A histidine stands among the leucines and valines of a helix in the minor tail protein from Caudoviricetes, the target of the nanobody studied here. All structures and outcomes below are computational predictions, and none was measured.

Target sequence: MNATTTSPAVTINALQVAATAFGWHAQSARFDSYYEETSYGFVRGAEKVVVIVNGSDVVTHYSWTDSASDSWTVAGENSDVPPSHLALVRLSQVD

Starting binder: QWQLVESGGGLVQAGGSLRLSCTASGFPVSRVLMGWYRQTAGNEREWVAFILPGGVTMYADSVKGRFTISRDNAKNTVYLQMNSLKPEDTAVYYCAALRFDGKKFYSYWGQGTPVTVSS

That histidine, target His85, meets binder Tyr37, Trp47 and Phe50. The binder's recognition loops, CDR1, CDR2 and CDR3, cover target Leu88, Val89 and Ser92 farther along the helix. Each step makes one mutation in the current lead, the best design so far, and is judged against it.

## Step 1: Leu33 in CDR1

Is p.Leu33Tyr predicted to help, hurt or be neutral? It hurts badly, and the starting design stays.

Binder Leu33 rests against target Leu88 and Val89, a match of aliphatic side chains. With tyrosine, the binder cannot be placed reliably on the target, so there are no new contacts to read. The large ring and its hydroxyl probably do not fit this nonpolar spot.

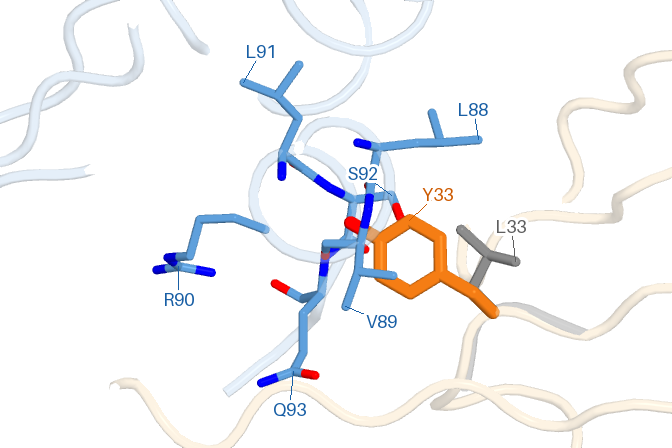
The p.Leu33Tyr variant is laid onto the earlier design's pose, with the old side chain gray, the new one orange and target Leu88 through Gln93 blue. In every panel, a dashed line is a polar contact in that particular model; the text follows the consensus of the predictions, so the two can differ.

## Step 2: Pro53 in CDR2

Does p.Pro53Met impair predicted binding? Yes, and the mutation is dropped.

Binder Pro53 touches target Ser92. Methionine keeps that contact and also reaches target Gln93, so the contacts do not explain the decline. Proline's rigid ring may help hold CDR2 in shape.

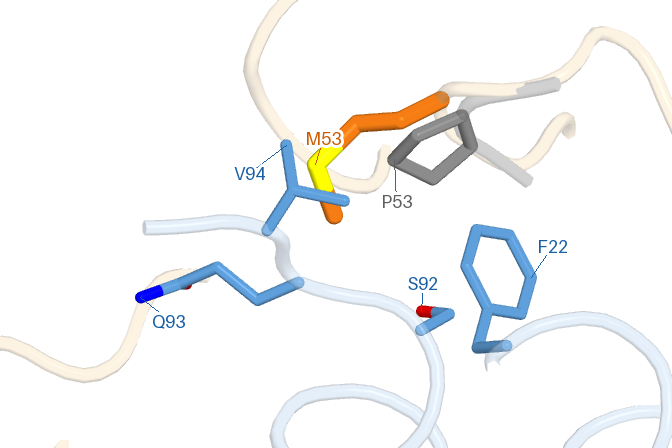
Binder p.Pro53Met is shown with target Phe22, Ser92, Gln93 and Val94.

## Step 3: Leu98 in CDR3

How is modelled binding affected by p.Leu98Trp? Very negatively, so leucine stays.

Binder Leu98 lies against target Val81 and Val89, while the tryptophan variant yields no trustworthy arrangement of the complex. Both side chains are hydrophobic, which suggests that the bulk of the double ring is the trouble.

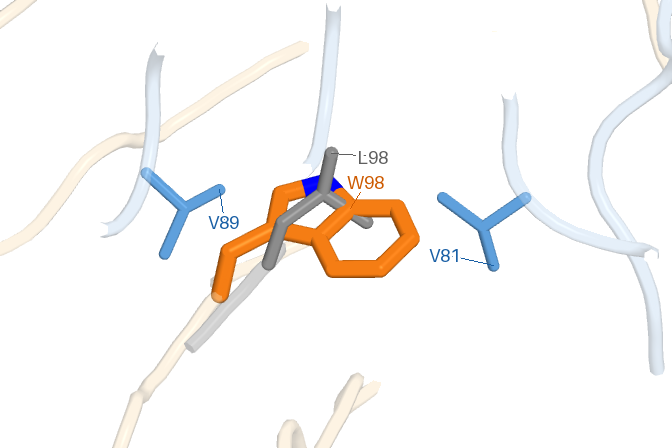
Binder p.Leu98Trp appears beside target Val81 and Val89.

## Step 4: Val56 in CDR2

Where does p.Val56Ile land relative to the current lead? Above it in predicted binding, and it becomes the new lead.

Binder Val56 has no stable contact with the target. Isoleucine, one carbon larger, just grazes target Ala21, and binder Met58 gains contact with target Val10. The modest nonpolar extension plausibly improves the fit at this edge of the site.

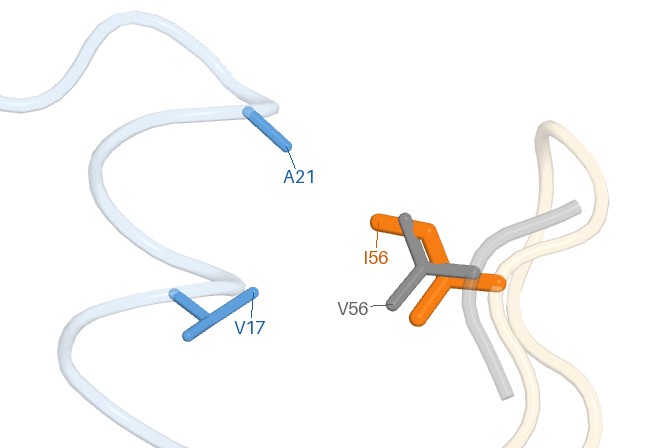
Binder p.Val56Ile is drawn with target Val17 and Ala21.

## Step 5: Leu98 in CDR3

Does p.Leu98Gly help, hurt or make no difference? It is predicted to be neutral and is not kept.

Removing the side chain reduces the packing against target Val81 and Val89 to a faint touch on Val89. Binder Phe100 gains target Tyr62, Leu86 and Val89 while leaving Trp64. Binder Pro53 loses target Ser92, and binder Phe105 loses target Tyr62. The repacking of Phe100 may compensate for the missing leucine.

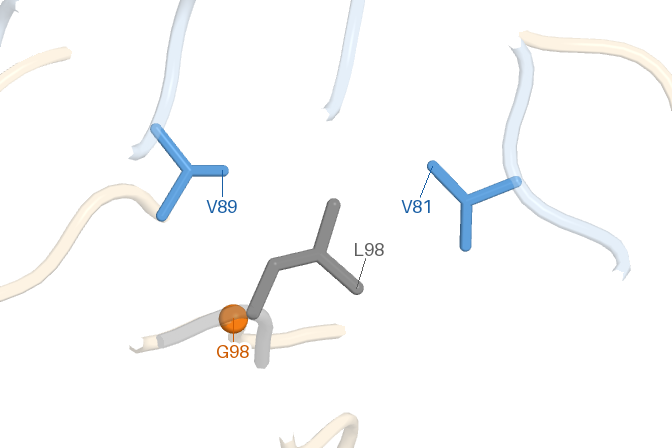
Binder p.Leu98Gly is shown with target Val81 and Val89.

## Step 6: Phe100 in CDR3

Does p.Phe100Lys weaken computed binding? No, it is left about the same, and the current lead stands.

Binder Phe100 leans on target Trp64 and Arg90. Lysine lies along target Val89, Arg90 and Gln93, bringing its positive charge near that of Arg90. Both residues hydrogen-bond to Gln93 through their backbone. That preserved bond and lysine's long hydrocarbon stem may be why the charge is tolerated.

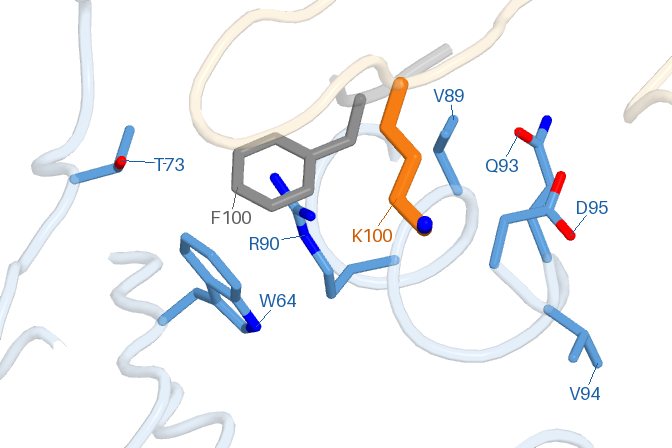
Binder p.Phe100Lys appears among target residues including Trp64, Val89, Arg90 and Gln93.

## Step 7: Ile56 in CDR2

How does predicted binding respond to p.Ile56Trp? It falls sharply, so isoleucine stays.

Where binder Ile56 only brushes target Ala21, tryptophan presses against both Val17 and Ala21. Binder Arg31 also gains a hydrogen bond to the backbone of target Asp95. These added contacts do not account for the loss. Perhaps the position has room for isoleucine, while a double ring strains the fit.

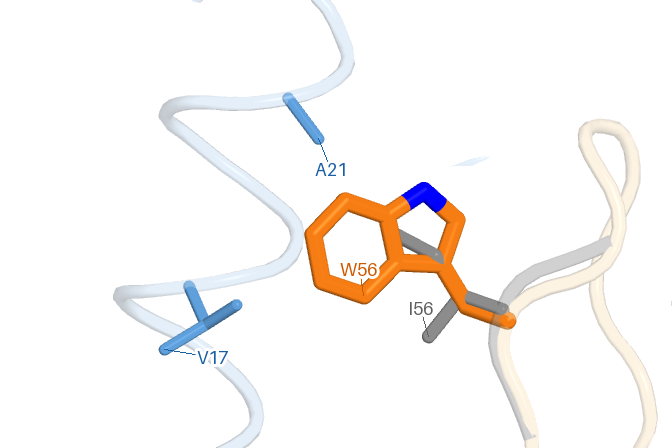
Binder p.Ile56Trp is drawn beside target Val17 and Ala21.

## Step 8: Phe50 in CDR2

Where is p.Phe50Leu predicted to rank against the current lead? Below it, and it is set aside.

Binder Phe50 spans target Val10, His85 and Leu88. Leucine reaches only His85, and binder Glu46 loses target Pro8. The broad aromatic ring seems needed to bridge the target's N-terminal loop and the helix.

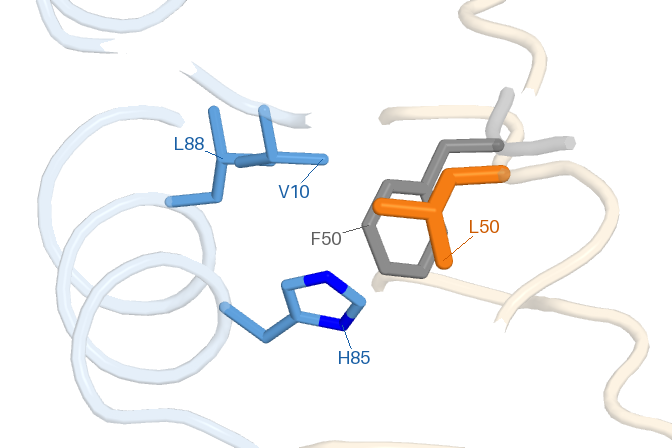
Binder p.Phe50Leu is shown with target Val10, His85 and Leu88.

## Step 9: Leu52 in CDR2

Is p.Leu52Gln helpful, harmful or neutral? It is very harmful to predicted binding and is discarded.

Binder Leu52 sits against target Leu88 and Ser92, and glutamine retains only Ser92. Binder Glu46 also parts from target Pro8, and binder Pro53 from target Phe22. A polar amide is likely a poor partner for the hydrophobic side chain of Leu88.

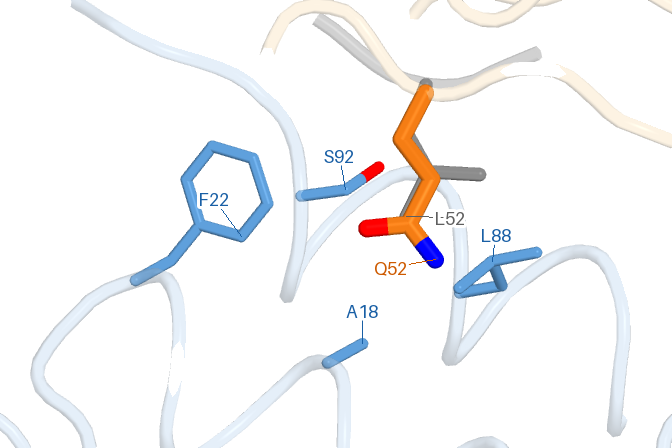
Binder p.Leu52Gln appears with target Ala18, Phe22, Leu88 and Ser92.

## Step 10: Lys103 in CDR3

Does p.Lys103Pro impair modelled binding? No, it improves it, and this variant becomes the current lead.

Binder Lys103 hardly reaches target Thr73, whereas proline forms a backbone hydrogen bond to this strand residue. Elsewhere, binder Arg31 gains a salt bridge with target Asp95, binder Pro53 meets target Val94, and binder Phe100 trades target Trp64 for Tyr62. Binder Met58 loses target Val10, and binder Phe105 loses target Tyr62. Proline has no backbone NH, so it must accept the new bond through its carbonyl. It may stiffen CDR3 in a favorable shape, though no single contact can be credited.

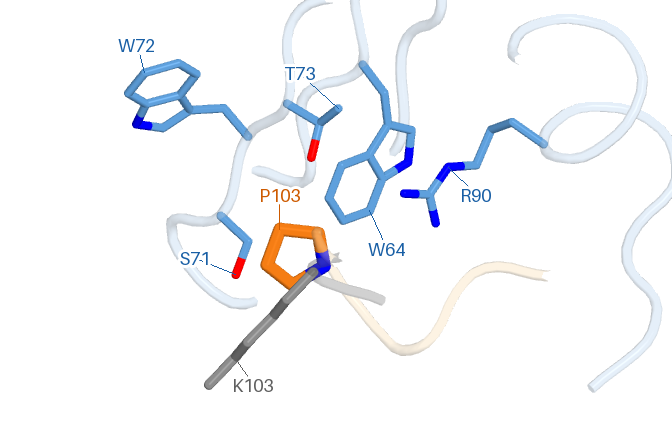
Binder p.Lys103Pro is drawn with target Trp64, Ser71, Trp72, Thr73 and Arg90.

## Step 11: Phe100 in CDR3

How is predicted binding affected by p.Phe100Arg? It isn't, really, and phenylalanine stays.

Binder Phe100 now contacts target Tyr62, Leu86, Val89 and Arg90. Arginine runs along Val89, Arg90 and Gln93, keeps the backbone hydrogen bond to target Gln93 and adds a bond to that residue's backbone. Binder Met58 and Phe105 gain target Val10 and Val89, respectively. However, the new charge sits near target Arg44 and Arg90, and binder Ser107 and Trp109 lose their hold on target Asp80. Gains and costs appear to cancel.

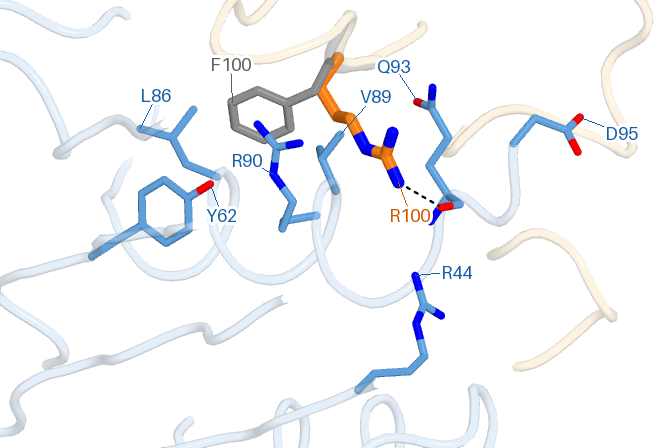
Binder p.Phe100Arg is shown among target residues including Arg44, Tyr62, Arg90 and Gln93.

## Step 12: Leu52 in CDR2

Where does p.Leu52Ile land relative to the current lead? On par in computed binding, so it is not carried forward.

Isoleucine preserves leucine's contacts with target Leu88 and Ser92 and adds Phe22. An aliphatic side chain of the same size evidently serves about as well, with no clear benefit from the added contact.

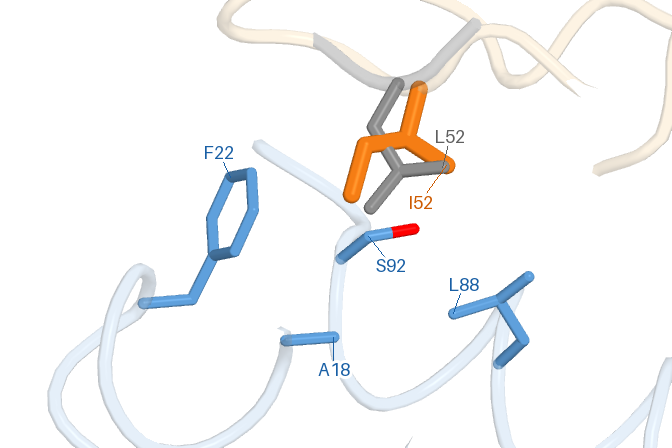
Binder p.Leu52Ile appears beside target Ala18, Phe22, Leu88 and Ser92.

## Step 13: Phe105 in CDR3

Is p.Phe105Arg expected to help, hurt or be neutral? It hurts, and the current lead is unchanged.

Binder Phe105 nestles against target Val81 and Leu86. Arginine keeps both and forms a salt bridge with target Asp80, but binder Ser107 and Trp109 lose their hydrogen bonds to that aspartate. Those bonds also vanish in step 11 at no net cost, so placing a charge against nonpolar residues may be part of the penalty.

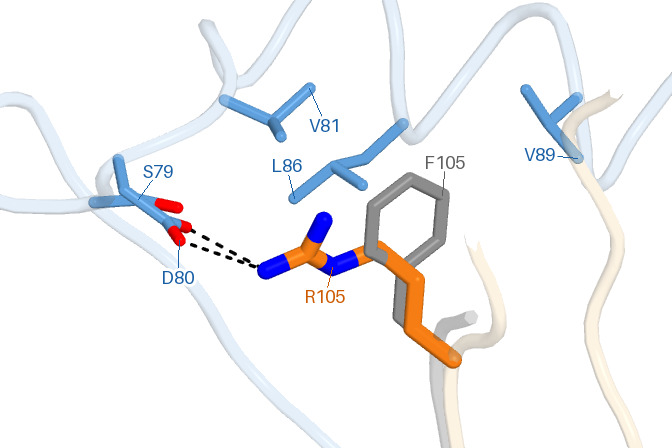
Binder p.Phe105Arg is drawn with target Ser79, Asp80, Val81, Leu86 and Val89.

## Step 14: Leu52 in CDR2

Does p.Leu52Phe impair predicted binding? Yes, so leucine is retained.

Phenylalanine keeps target Leu88 and Ser92 and adds Phe22, just as isoleucine does. Yet binder Arg31 loses target Val94 and its salt bridge with Asp95, and binder Trp47 loses target Pro8. The larger ring may nudge the binder out of position elsewhere.

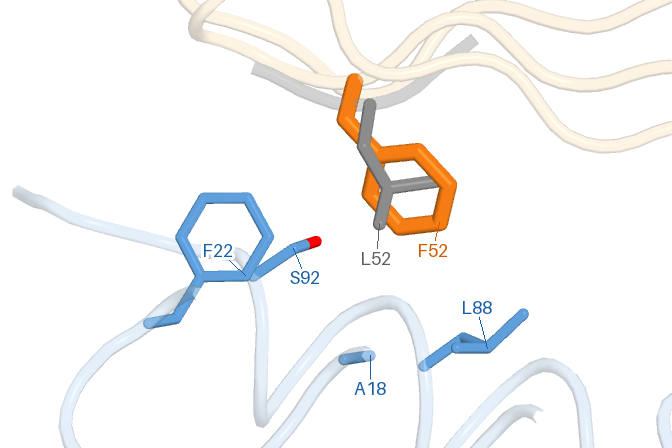
Binder p.Leu52Phe is shown with target Ala18, Phe22, Leu88 and Ser92.

## Step 15: Leu98 in CDR3

How is computed binding affected by p.Leu98Phe? Hardly at all, and the mutation is not adopted.

In the current lead, binder Leu98 contacts target Val89, and phenylalanine adds Val81. Binder Pro103 gains target Trp64, and binder Phe105 gains target Val89. Since glycine is also tolerated, this side chain seems to matter little until it reaches the bulk of tryptophan.

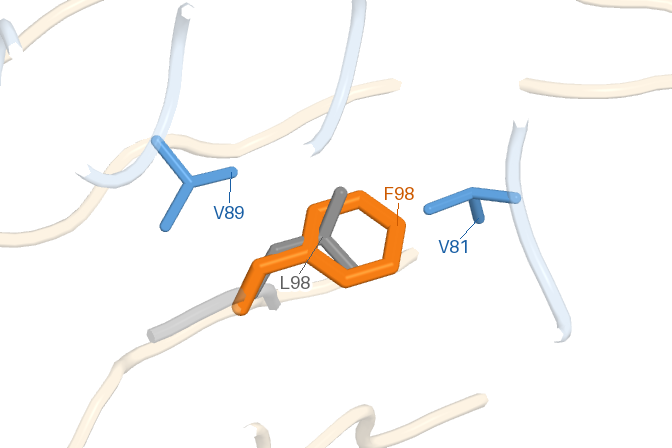
Binder p.Leu98Phe appears with target Val81 and Val89.

## Step 16: Arg99 in CDR3

Where does p.Arg99Lys rank beside the current lead? About level in predicted binding, so arginine stays.

Either residue only skims target Val89 and Gln93. Exchanging one long, positive side chain for another presumably changes little at such a lightly engaged position.

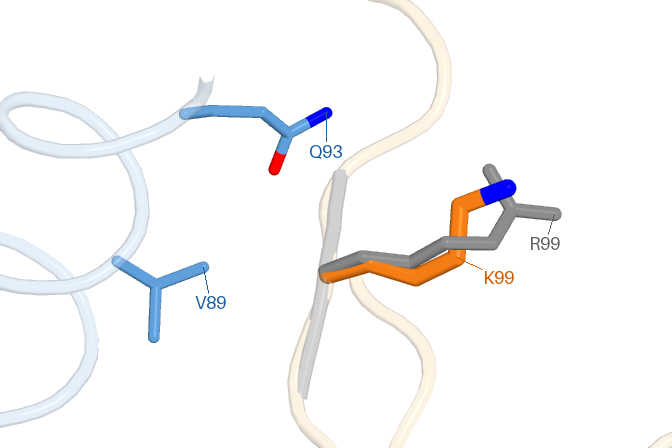
Binder p.Arg99Lys is drawn beside target Val89 and Gln93.

## What the predictions favor

The best design overall carries p.Val56Ile and p.Lys103Pro. It ranks far above the start in predicted binding, and its interface is modelled with confidence.

Final binder: QWQLVESGGGLVQAGGSLRLSCTASGFPVSRVLMGWYRQTAGNEREWVAFILPGGITMYADSVKGRFTISRDNAKNTVYLQMNSLKPEDTAVYYCAALRFDGPKFYSYWGQGTPVTVSS

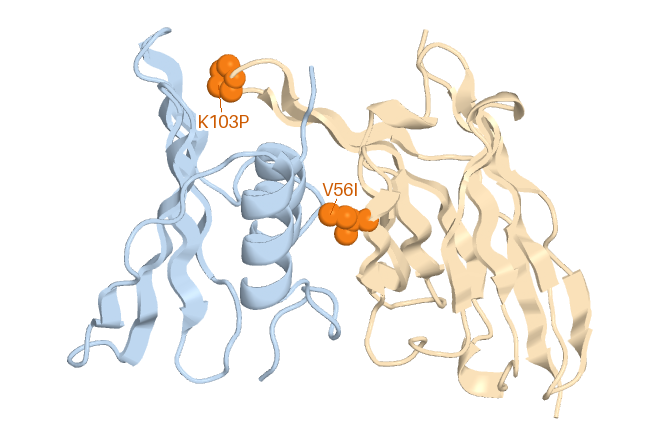
The whole final complex shows the target in pale blue and the binder in pale orange, with the side chains changed by p.Val56Ile and p.Lys103Pro as orange spheres.

The predictions favor a closely fitted hydrophobic cover over the target helix from His85 to Ser92. On the binder, that means leucine at 33, an aromatic ring at 50, leucine or isoleucine at 52 and phenylalanine at 105. Isoleucine is preferred at 56, and proline at 53 and 103, probably for loop shape. Binder Tyr37 and Trp47 meet target His85, binder Arg31 pairs with target Asp95, and binder Ser107 and Trp109 hydrogen-bond to target Asp80, though no mutation tests those binder positions.

Other binder positions are more forgiving: 98 accepts glycine or phenylalanine, 99 accepts lysine, and 100 accepts lysine or arginine with its backbone bond to target Gln93 intact. The predictions argue against excess bulk (tyrosine at 33, phenylalanine at 52, tryptophan at 56 or 98), against leucine at 50 or methionine at 53, and against glutamine at 52 or arginine at 105, where the target offers nonpolar partners.